Designing a minibinder against a bacterial glyoxalase

Target, a bacterial glyoxalase: MSIIGMNHAVLYVRDARVHKDFYSRVLGFTTNIEDSNGQFVFMRAPNSSNHHDVAFFSVGGHASPSTAGRQSVGLYHIAWEVETLAELEETKKTLEREGCLVGASDHGVNKSLYAVDPDGIEFEVMWLTPEKFWGDSETSAVIEPLDLEGEIEKFGRDLKGGS

Starting binder: MDLVELIIESFVAKYGENKEAIEEIAKEILKYFKENDEIFDKPLSDEEIDEIYEKVKERVPGKVKYKGAVKLLIRKLYELIKELKQ

In silico complex, binder last:
């Protein structure tokens, strides 16, 4: 018996309903379970066969911001995966329109967008470069600005990511 | 390396942004905070962040690549300075 992957994440957030709206409108997630009083929401990614990929539990509007980062340990970001560069491009446009896109990076093994959610928790949306193209990037930390148009020219809009 | 520089370096390193552009944006954000010190008397609102963003955009046109990145930088610099003021 072995672990086959990361299954889901659960976040404390100020208001689960705000995150439900954000994830559904911005990332296309659907709701599986929703508390009638807004205490929690369980959501599934658009093409996931999982019961839920993320859940939000409300802690109220007075909750302190996350201190994870410079001087505190904690969750850095959650990464979501898209199947094609065309989908990554569409996501980039949506995140830009929402005003929450904070960065776009090429790591060689994946092409990544970085954004912040309504409570300032960072998340990533990425396309996993097919393993046969990883080369030296498999064993090296690579951070370059993302030239998404160039990557689409190189790999095509519809090439399925993954290993 | 001071704390402001660490924030700038983390933006450059994590997002692959142009360092000089981030430095110019940060400089204008810090200038705004110095000119408007009363902003630290209350929590920073989303509306205030949007106002700061627009002024920074006016002062350093052509340097803003992602609106969300500038807004995040505003929040990080605000929290840093607020902590330093005690």
């Amino acid at each position: 018996m072995s672990i086959i992957g990361m299954n889901h994440a659960v976040l404390y957030v100020r208001d689960a309903r705000v995150h439900k709206d954000f994830y559904s409108r911005v990332l296309g997630f659907t709701t599986n379970i929703e508390d009638s009083n807004g205490q929690f929401v369980f959501m599934r990614a658009p093409n996931s066969s999982n019961h839920h990929d993320v859940a939000f539990f409300s802690v109220g509007g007075h909750a302190s911001p996350s201190t994870a980062g410079r001087q505190s340990v904690g969750l850095y970001h959650i990464a979501w995966e898209v199947e094609t560069l065309a989908e990554l491009e569409e996501t980039k446009k949506t995140l830009e329109r929402e005003g929450c896109l904070v960065g776009a990076s090429d790591h060689g093994v994946n092409k990544s967008l970085y954004a912040v959610d309504p409570d300032g928790i960072e998340f990533e949306v990425m396309w996993l470069t097919p393993e046969k193209f990883w080369g030296d990037s498999e064993t090296s930390a690579v951070i370059e600005p993302l030239d998404l148009e160039g990557e689409i020219e190189k790999f095509g809009r519809d090439l399925k990511g993954g290993s | 390396m001071d704390l402001v520089e660490l924030i700038i370096e983390s933006f450059v390193a994590k997002y692959g942004e142009n360092k000089e552009a981030i430095e110019e944006i940060a400089k204008e954000i810090l200038k705004y905070f110095k000119e408007n010190d009363e902003i630290f008397d209350k929590p920073l609102s989303d509306e205030e962040i949007d106002e700061i963003y627009e002024k920074v955009k006016e002062r350093v046109p052509g340097k803003v690549k992602y609106k969300g990145a500038v807004k995040l930088l505003i929040r990080k610099l605000y929290e840093l300075i607020k902590e330093l003021k005690q």

All structures and binding verdicts here come from computed models of the interface, not from measurement.

1. In the starting binder, our first baseline, K14 pairs with target E122, Y15 lies against target V102 and Y114, and Y66 rests on target K92, L101 and G103. Can K14→R + Y15→R + Y66→R out-bind it? No, the prediction falls far short, with no reliable binding arrangement. Putting charges in place of rings on a partly nonpolar surface may be the trouble.

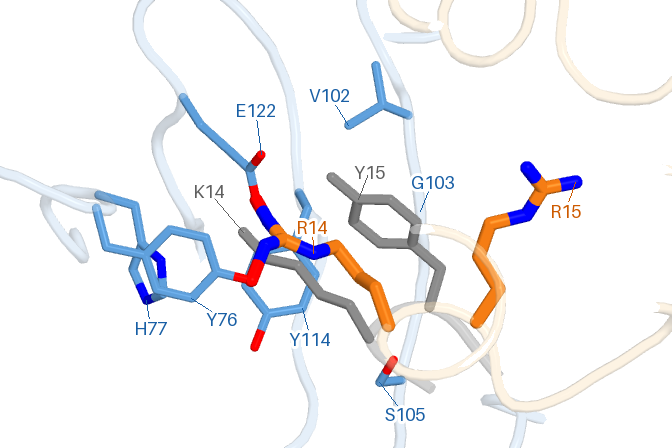
K14→R and Y15→R near target Y76, V102, Y114 and E122, with old side chains gray, new ones orange and target residues blue. In every panel, a dashed line is a polar contact in that particular model; the text counts only contacts that most of the models share.

2. Binder Y15 also hydrogen-bonds to target E122, Y66 covers target L101, and E83 forms a salt bridge with target R70. Does Y15→F + Y66→M + E83→Q improve or worsen predicted binding? It worsens it greatly, and the model cannot place the binder with confidence. Phenylalanine lacks the hydroxyl and glutamine the charge, but we cannot separate those losses from the missing ring at 66.

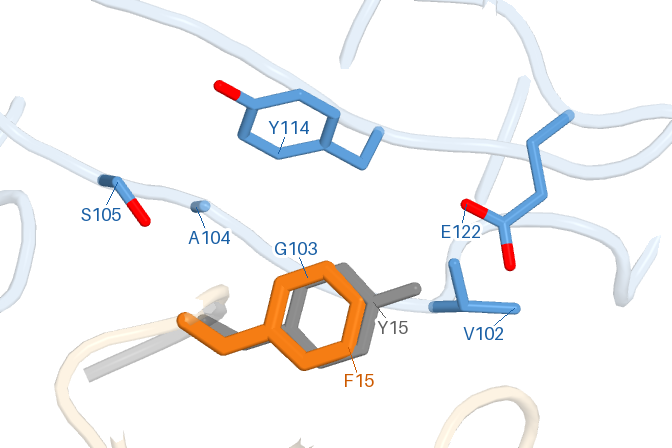
Y15→F near target V102, Y114 and E122.

3. Binder K14 touches target Y76 as well as E122, while Y66 lies across target L101 and G103. Could K14→D + Y66→F cost some grip? Yes, the predicted grip loosens, and the docking is uncertain. Aspartate would face a like charge in E122, a plausible cause, though Y66→F may contribute.

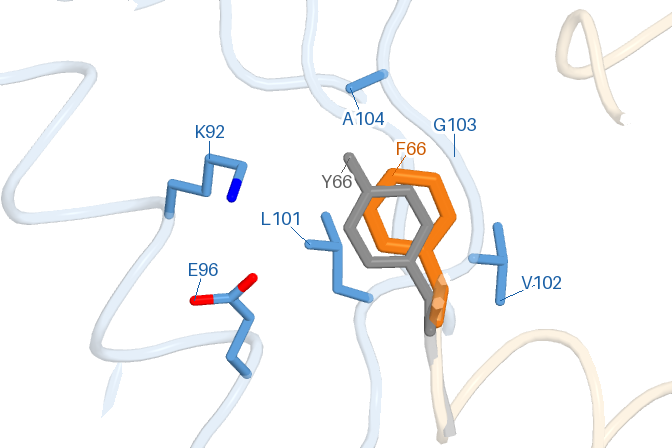
Y66→F near target K92, L101, V102 and G103.

4. Would Y15→R + Y66→F + E83→Y, replacing the binder's contacts with target V102, L101 and R70 respectively, make a better or a worse binder? A worse one, by prediction. No dependable complex emerges, so there are no new contacts to tell us which mutation matters.

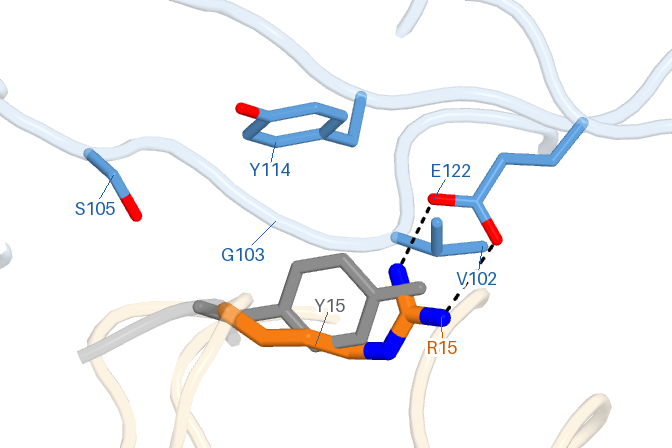
Y15→R near target V102, Y114 and E122.

5. Binder A13 only grazes target I143, and E17 target V102. Is A13→G + E17→M a gain, a loss or a wash? A predicted loss, again without a trustworthy placement. Such faint contacts explain little, although glycine might destabilize the first helix.

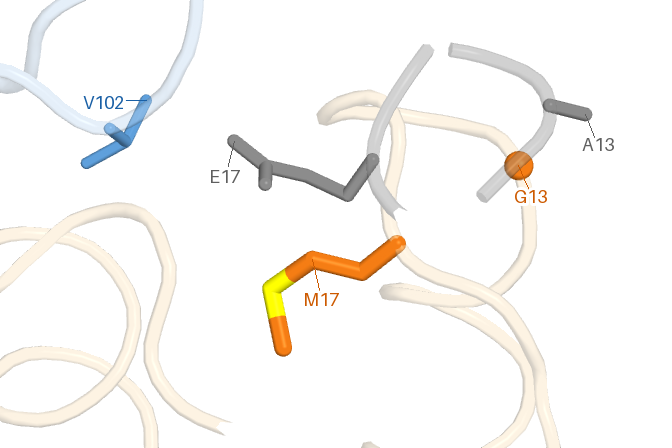
A13→G and E17→M near target V102.

6. Binder S10 has no lasting contact, while Y15 sits among target V102, Y114 and E122. Can S10→E + Y15→H beat the baseline? Yes, it is predicted to, and this candidate becomes the baseline. E10 forms a salt bridge with target R70 and a hydrogen bond with Y76. H15 keeps the packing against those earlier neighbors and the hydrogen bond to E122, and binder K14 gains a hydrogen bond to target H77. The new charge pair and the smaller polar ring may both help.

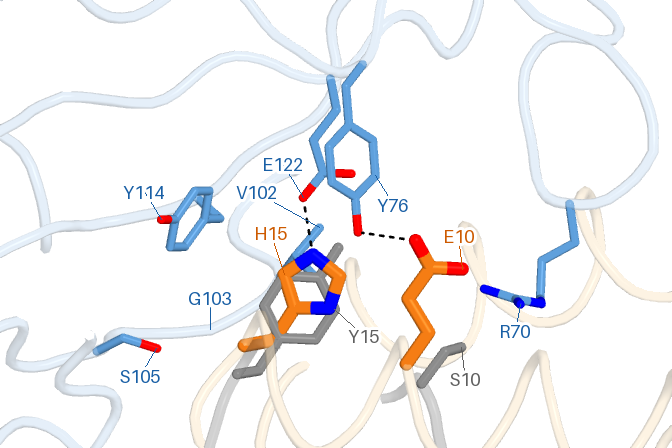
S10→E and Y15→H near target R70, Y76, V102, Y114 and E122.

7. Binder E79, in the last helix, just brushes target P65. Does E79→N help or hurt? It helps predicted binding and joins the baseline. N79 hydrogen-bonds to the backbone of target S66 and rests against T67, while binder G68 adds a backbone hydrogen bond with target G99. A short amide can donate a hydrogen bond where a carboxylate cannot, which probably suits this loop.

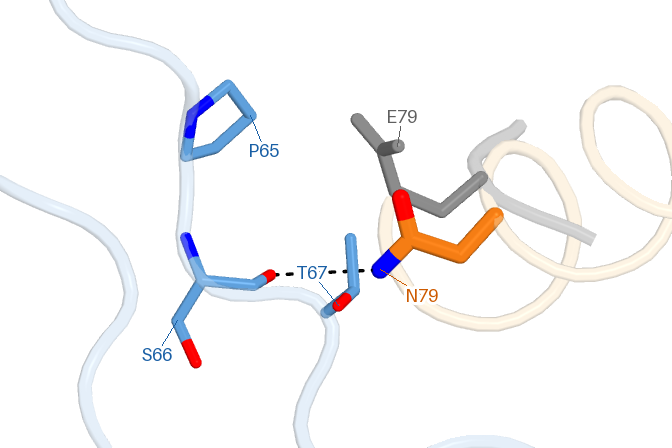
E79→N near target P65, S66 and T67.

8. Binder G16 makes a backbone hydrogen bond to target S105, E17 skims target V102 and G103, and V60 has no steady partner. Could G16→T + E17→L + V60→A weaken the hold? No, the predicted hold tightens, and all three enter the baseline. T16 hydrogen-bonds to target S105 and the A104 backbone, and nestles against I143, E144 and P145. L17 and A60 contact little or nothing, so threonine is the likeliest contributor, though it is not tested alone.

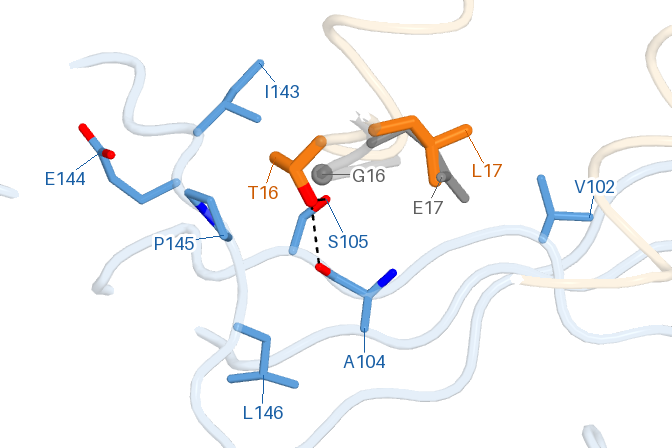
G16→T and E17→L near target V102, A104, S105, I143 and P145.

9. Binder E10 engages target R70 and Y76. Does E10→D give a better or a worse binder? Neither; the prediction stays comparable, and the baseline keeps E10. D10 loses the Y76 hydrogen bond but retains the salt bridge and packs against R70, suggesting that charge matters more here than length.

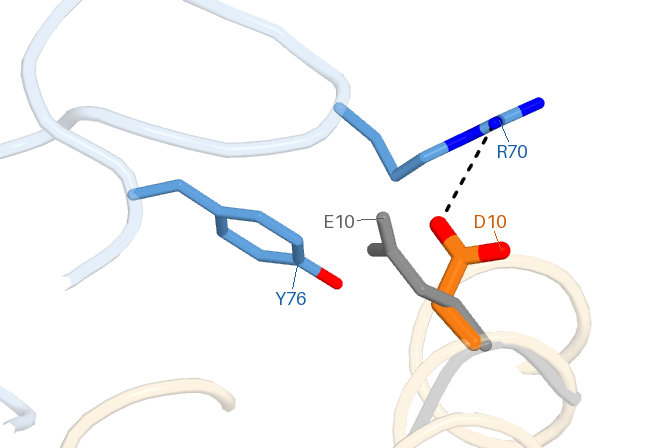
E10→D near target R70 and Y76.

10. Binder E10 pairs with target R70, K14 contacts target Y76, H77, Y114 and E122, and K19 has no regular partner. Where does E10→S + K14→R + K19→E land: gain, loss or wash? A loss in predicted binding. S10 and E19 make no steady contact, while R14 keeps lysine's interactions except the packing on Y114. The vanished R70 salt bridge is the leading suspect, but not an isolated one.

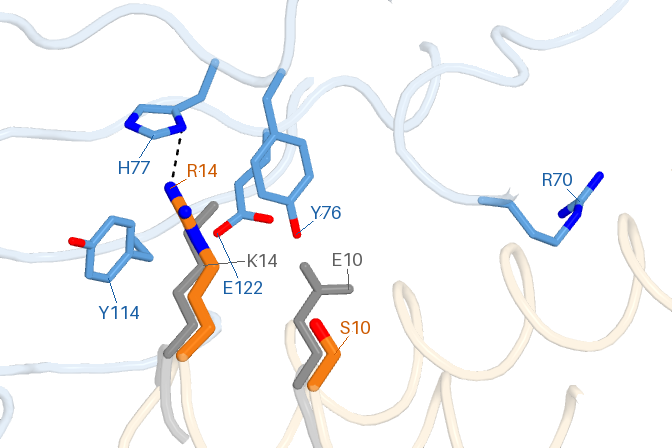
E10→S and K14→R near target R70, Y76, H77, Y114 and E122.

11. Binder L17 scarcely reaches target V102. Can L17→Y outdo the baseline? No, it is predicted to fall far short. Y17 gains a hydrogen bond to the V102 backbone, but binder E10 loses its hydrogen bond to target Y76, T16 its bond to target A104, and H15 its packing on target E122. The bulky ring seems to shift better-placed neighbors.

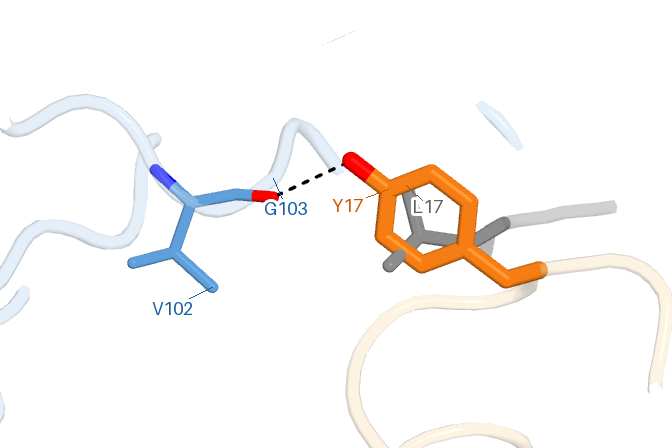
L17→Y near target V102 and G103.

12. Binder H15 fits against target V102, Y114 and E122, and E83 now only skirts target T67, Q71 and S72. Does H15→Y + E83→Y improve or worsen matters? It worsens predicted binding. Y15 still hydrogen-bonds to E122 but no longer packs against it, Y83 leans on Q71, and binder F11 leaves target V102. Histidine may simply fit better, though Y83 could share the blame.

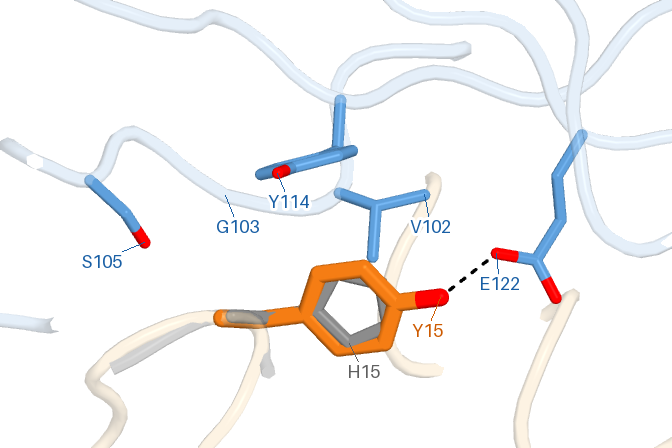
H15→Y near target V102, Y114 and E122.

13. Binder K67 rests on target G99, and N79 bonds to the backbone of target S66. Could K67→I + N79→K cost some grip? Yes, the modelled grip loosens. I67 still touches G99, but K79 bonds to the backbone of target A68 instead, lying against T67, and binder R75 loses its bond to the backbone of target P118. Lysine may be too long to hold the loop as asparagine does.

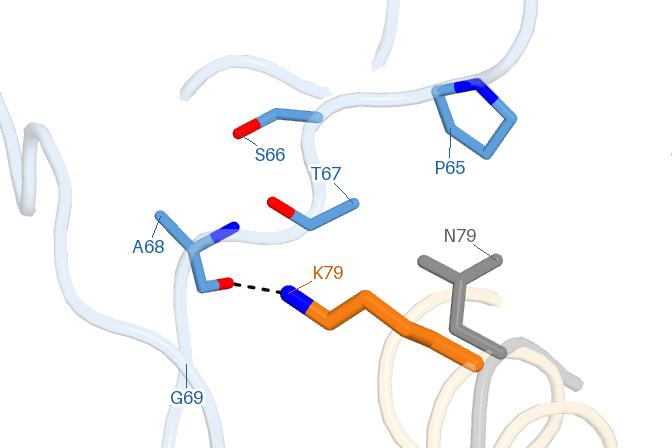
N79→K near target S66, T67 and A68.

14. Binder H15 both packs against target V102 and Y114 and hydrogen-bonds to E122. Does H15→I alone make a better or a worse binder? A far worse one, the model predicts. I15 touches V102 and G103 but abandons Y114 and E122, and binder E10 ends up near the like charge of E122. Nonpolar bulk apparently cannot replace a ring that also hydrogen-bonds.

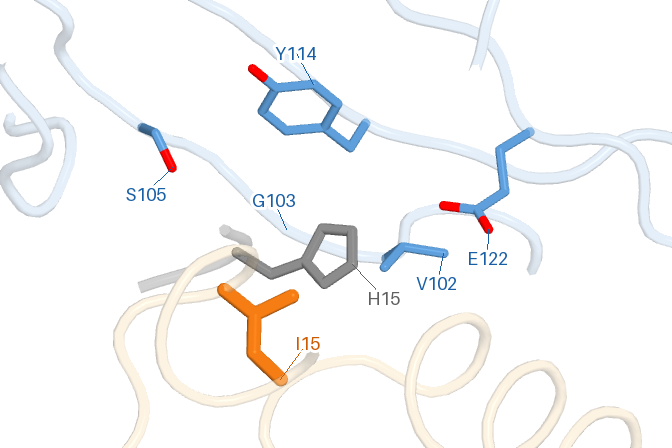
H15→I near target V102, G103, Y114 and E122.

15. Binder Y66 covers target L101, V102 and G103. Is Y66→G a gain, a loss or a wash? A large predicted loss. G66 makes no lasting contact, binder K67 leaves target G99, and binder G68 loses its backbone hydrogen bond with target L101. The ring probably both covers this surface and steadies the backbone next to it.

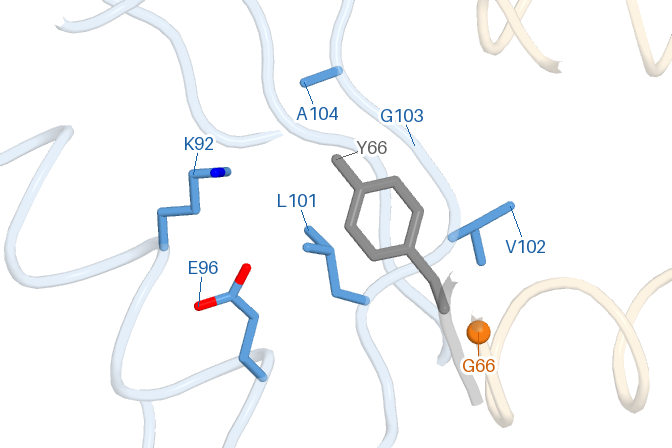
Y66→G near target L101, V102 and G103.

The best design is therefore candidate 8, carrying S10→E + Y15→H + G16→T + E17→L + V60→A + E79→N. It has a confidently modelled interface and is predicted to bind far better than the start.

Final binder: MDLVELIIEEFVAKHTLNKEAIEEIAKEILKYFKENDEIFDKPLSDEEIDEIYEKVKERAPGKVKYKGAVKLLIRKLYNLIKELKQ

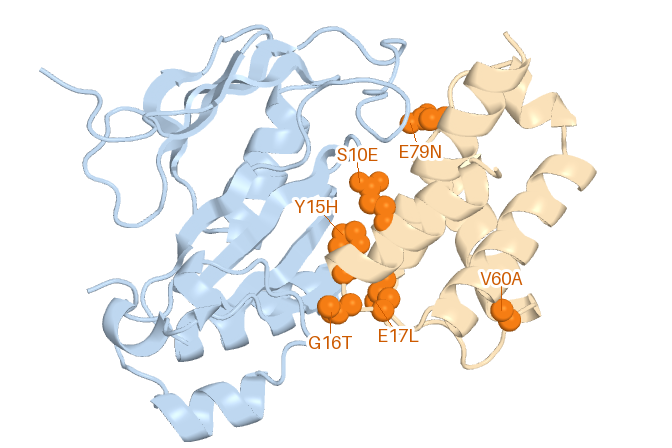
The final complex, with the target pale blue, the binder pale orange and side chains that differ from the start as orange spheres.

What does this target want from a binder? The predictions favor covering the target's L101–G103 stretch with binder Y66, supported by F11 and L72 on V102 and by backbone hydrogen bonds from G68 and A69. Position 15 does best with histidine, which touches target V102 and Y114 while hydrogen-bonding to E122. Around that center, they favor an acid of either length at 10 for target R70, lysine at 14 for target E122, and asparagine at 79 for the backbone of target S66. Threonine at 16 probably helps beside target S105 and I143–P145.

They most clearly disfavor isoleucine at 15, tyrosine at 17 and glycine at 66. An acid at 14 and lysine at 79 also look unfavorable, though each appears only alongside another mutation.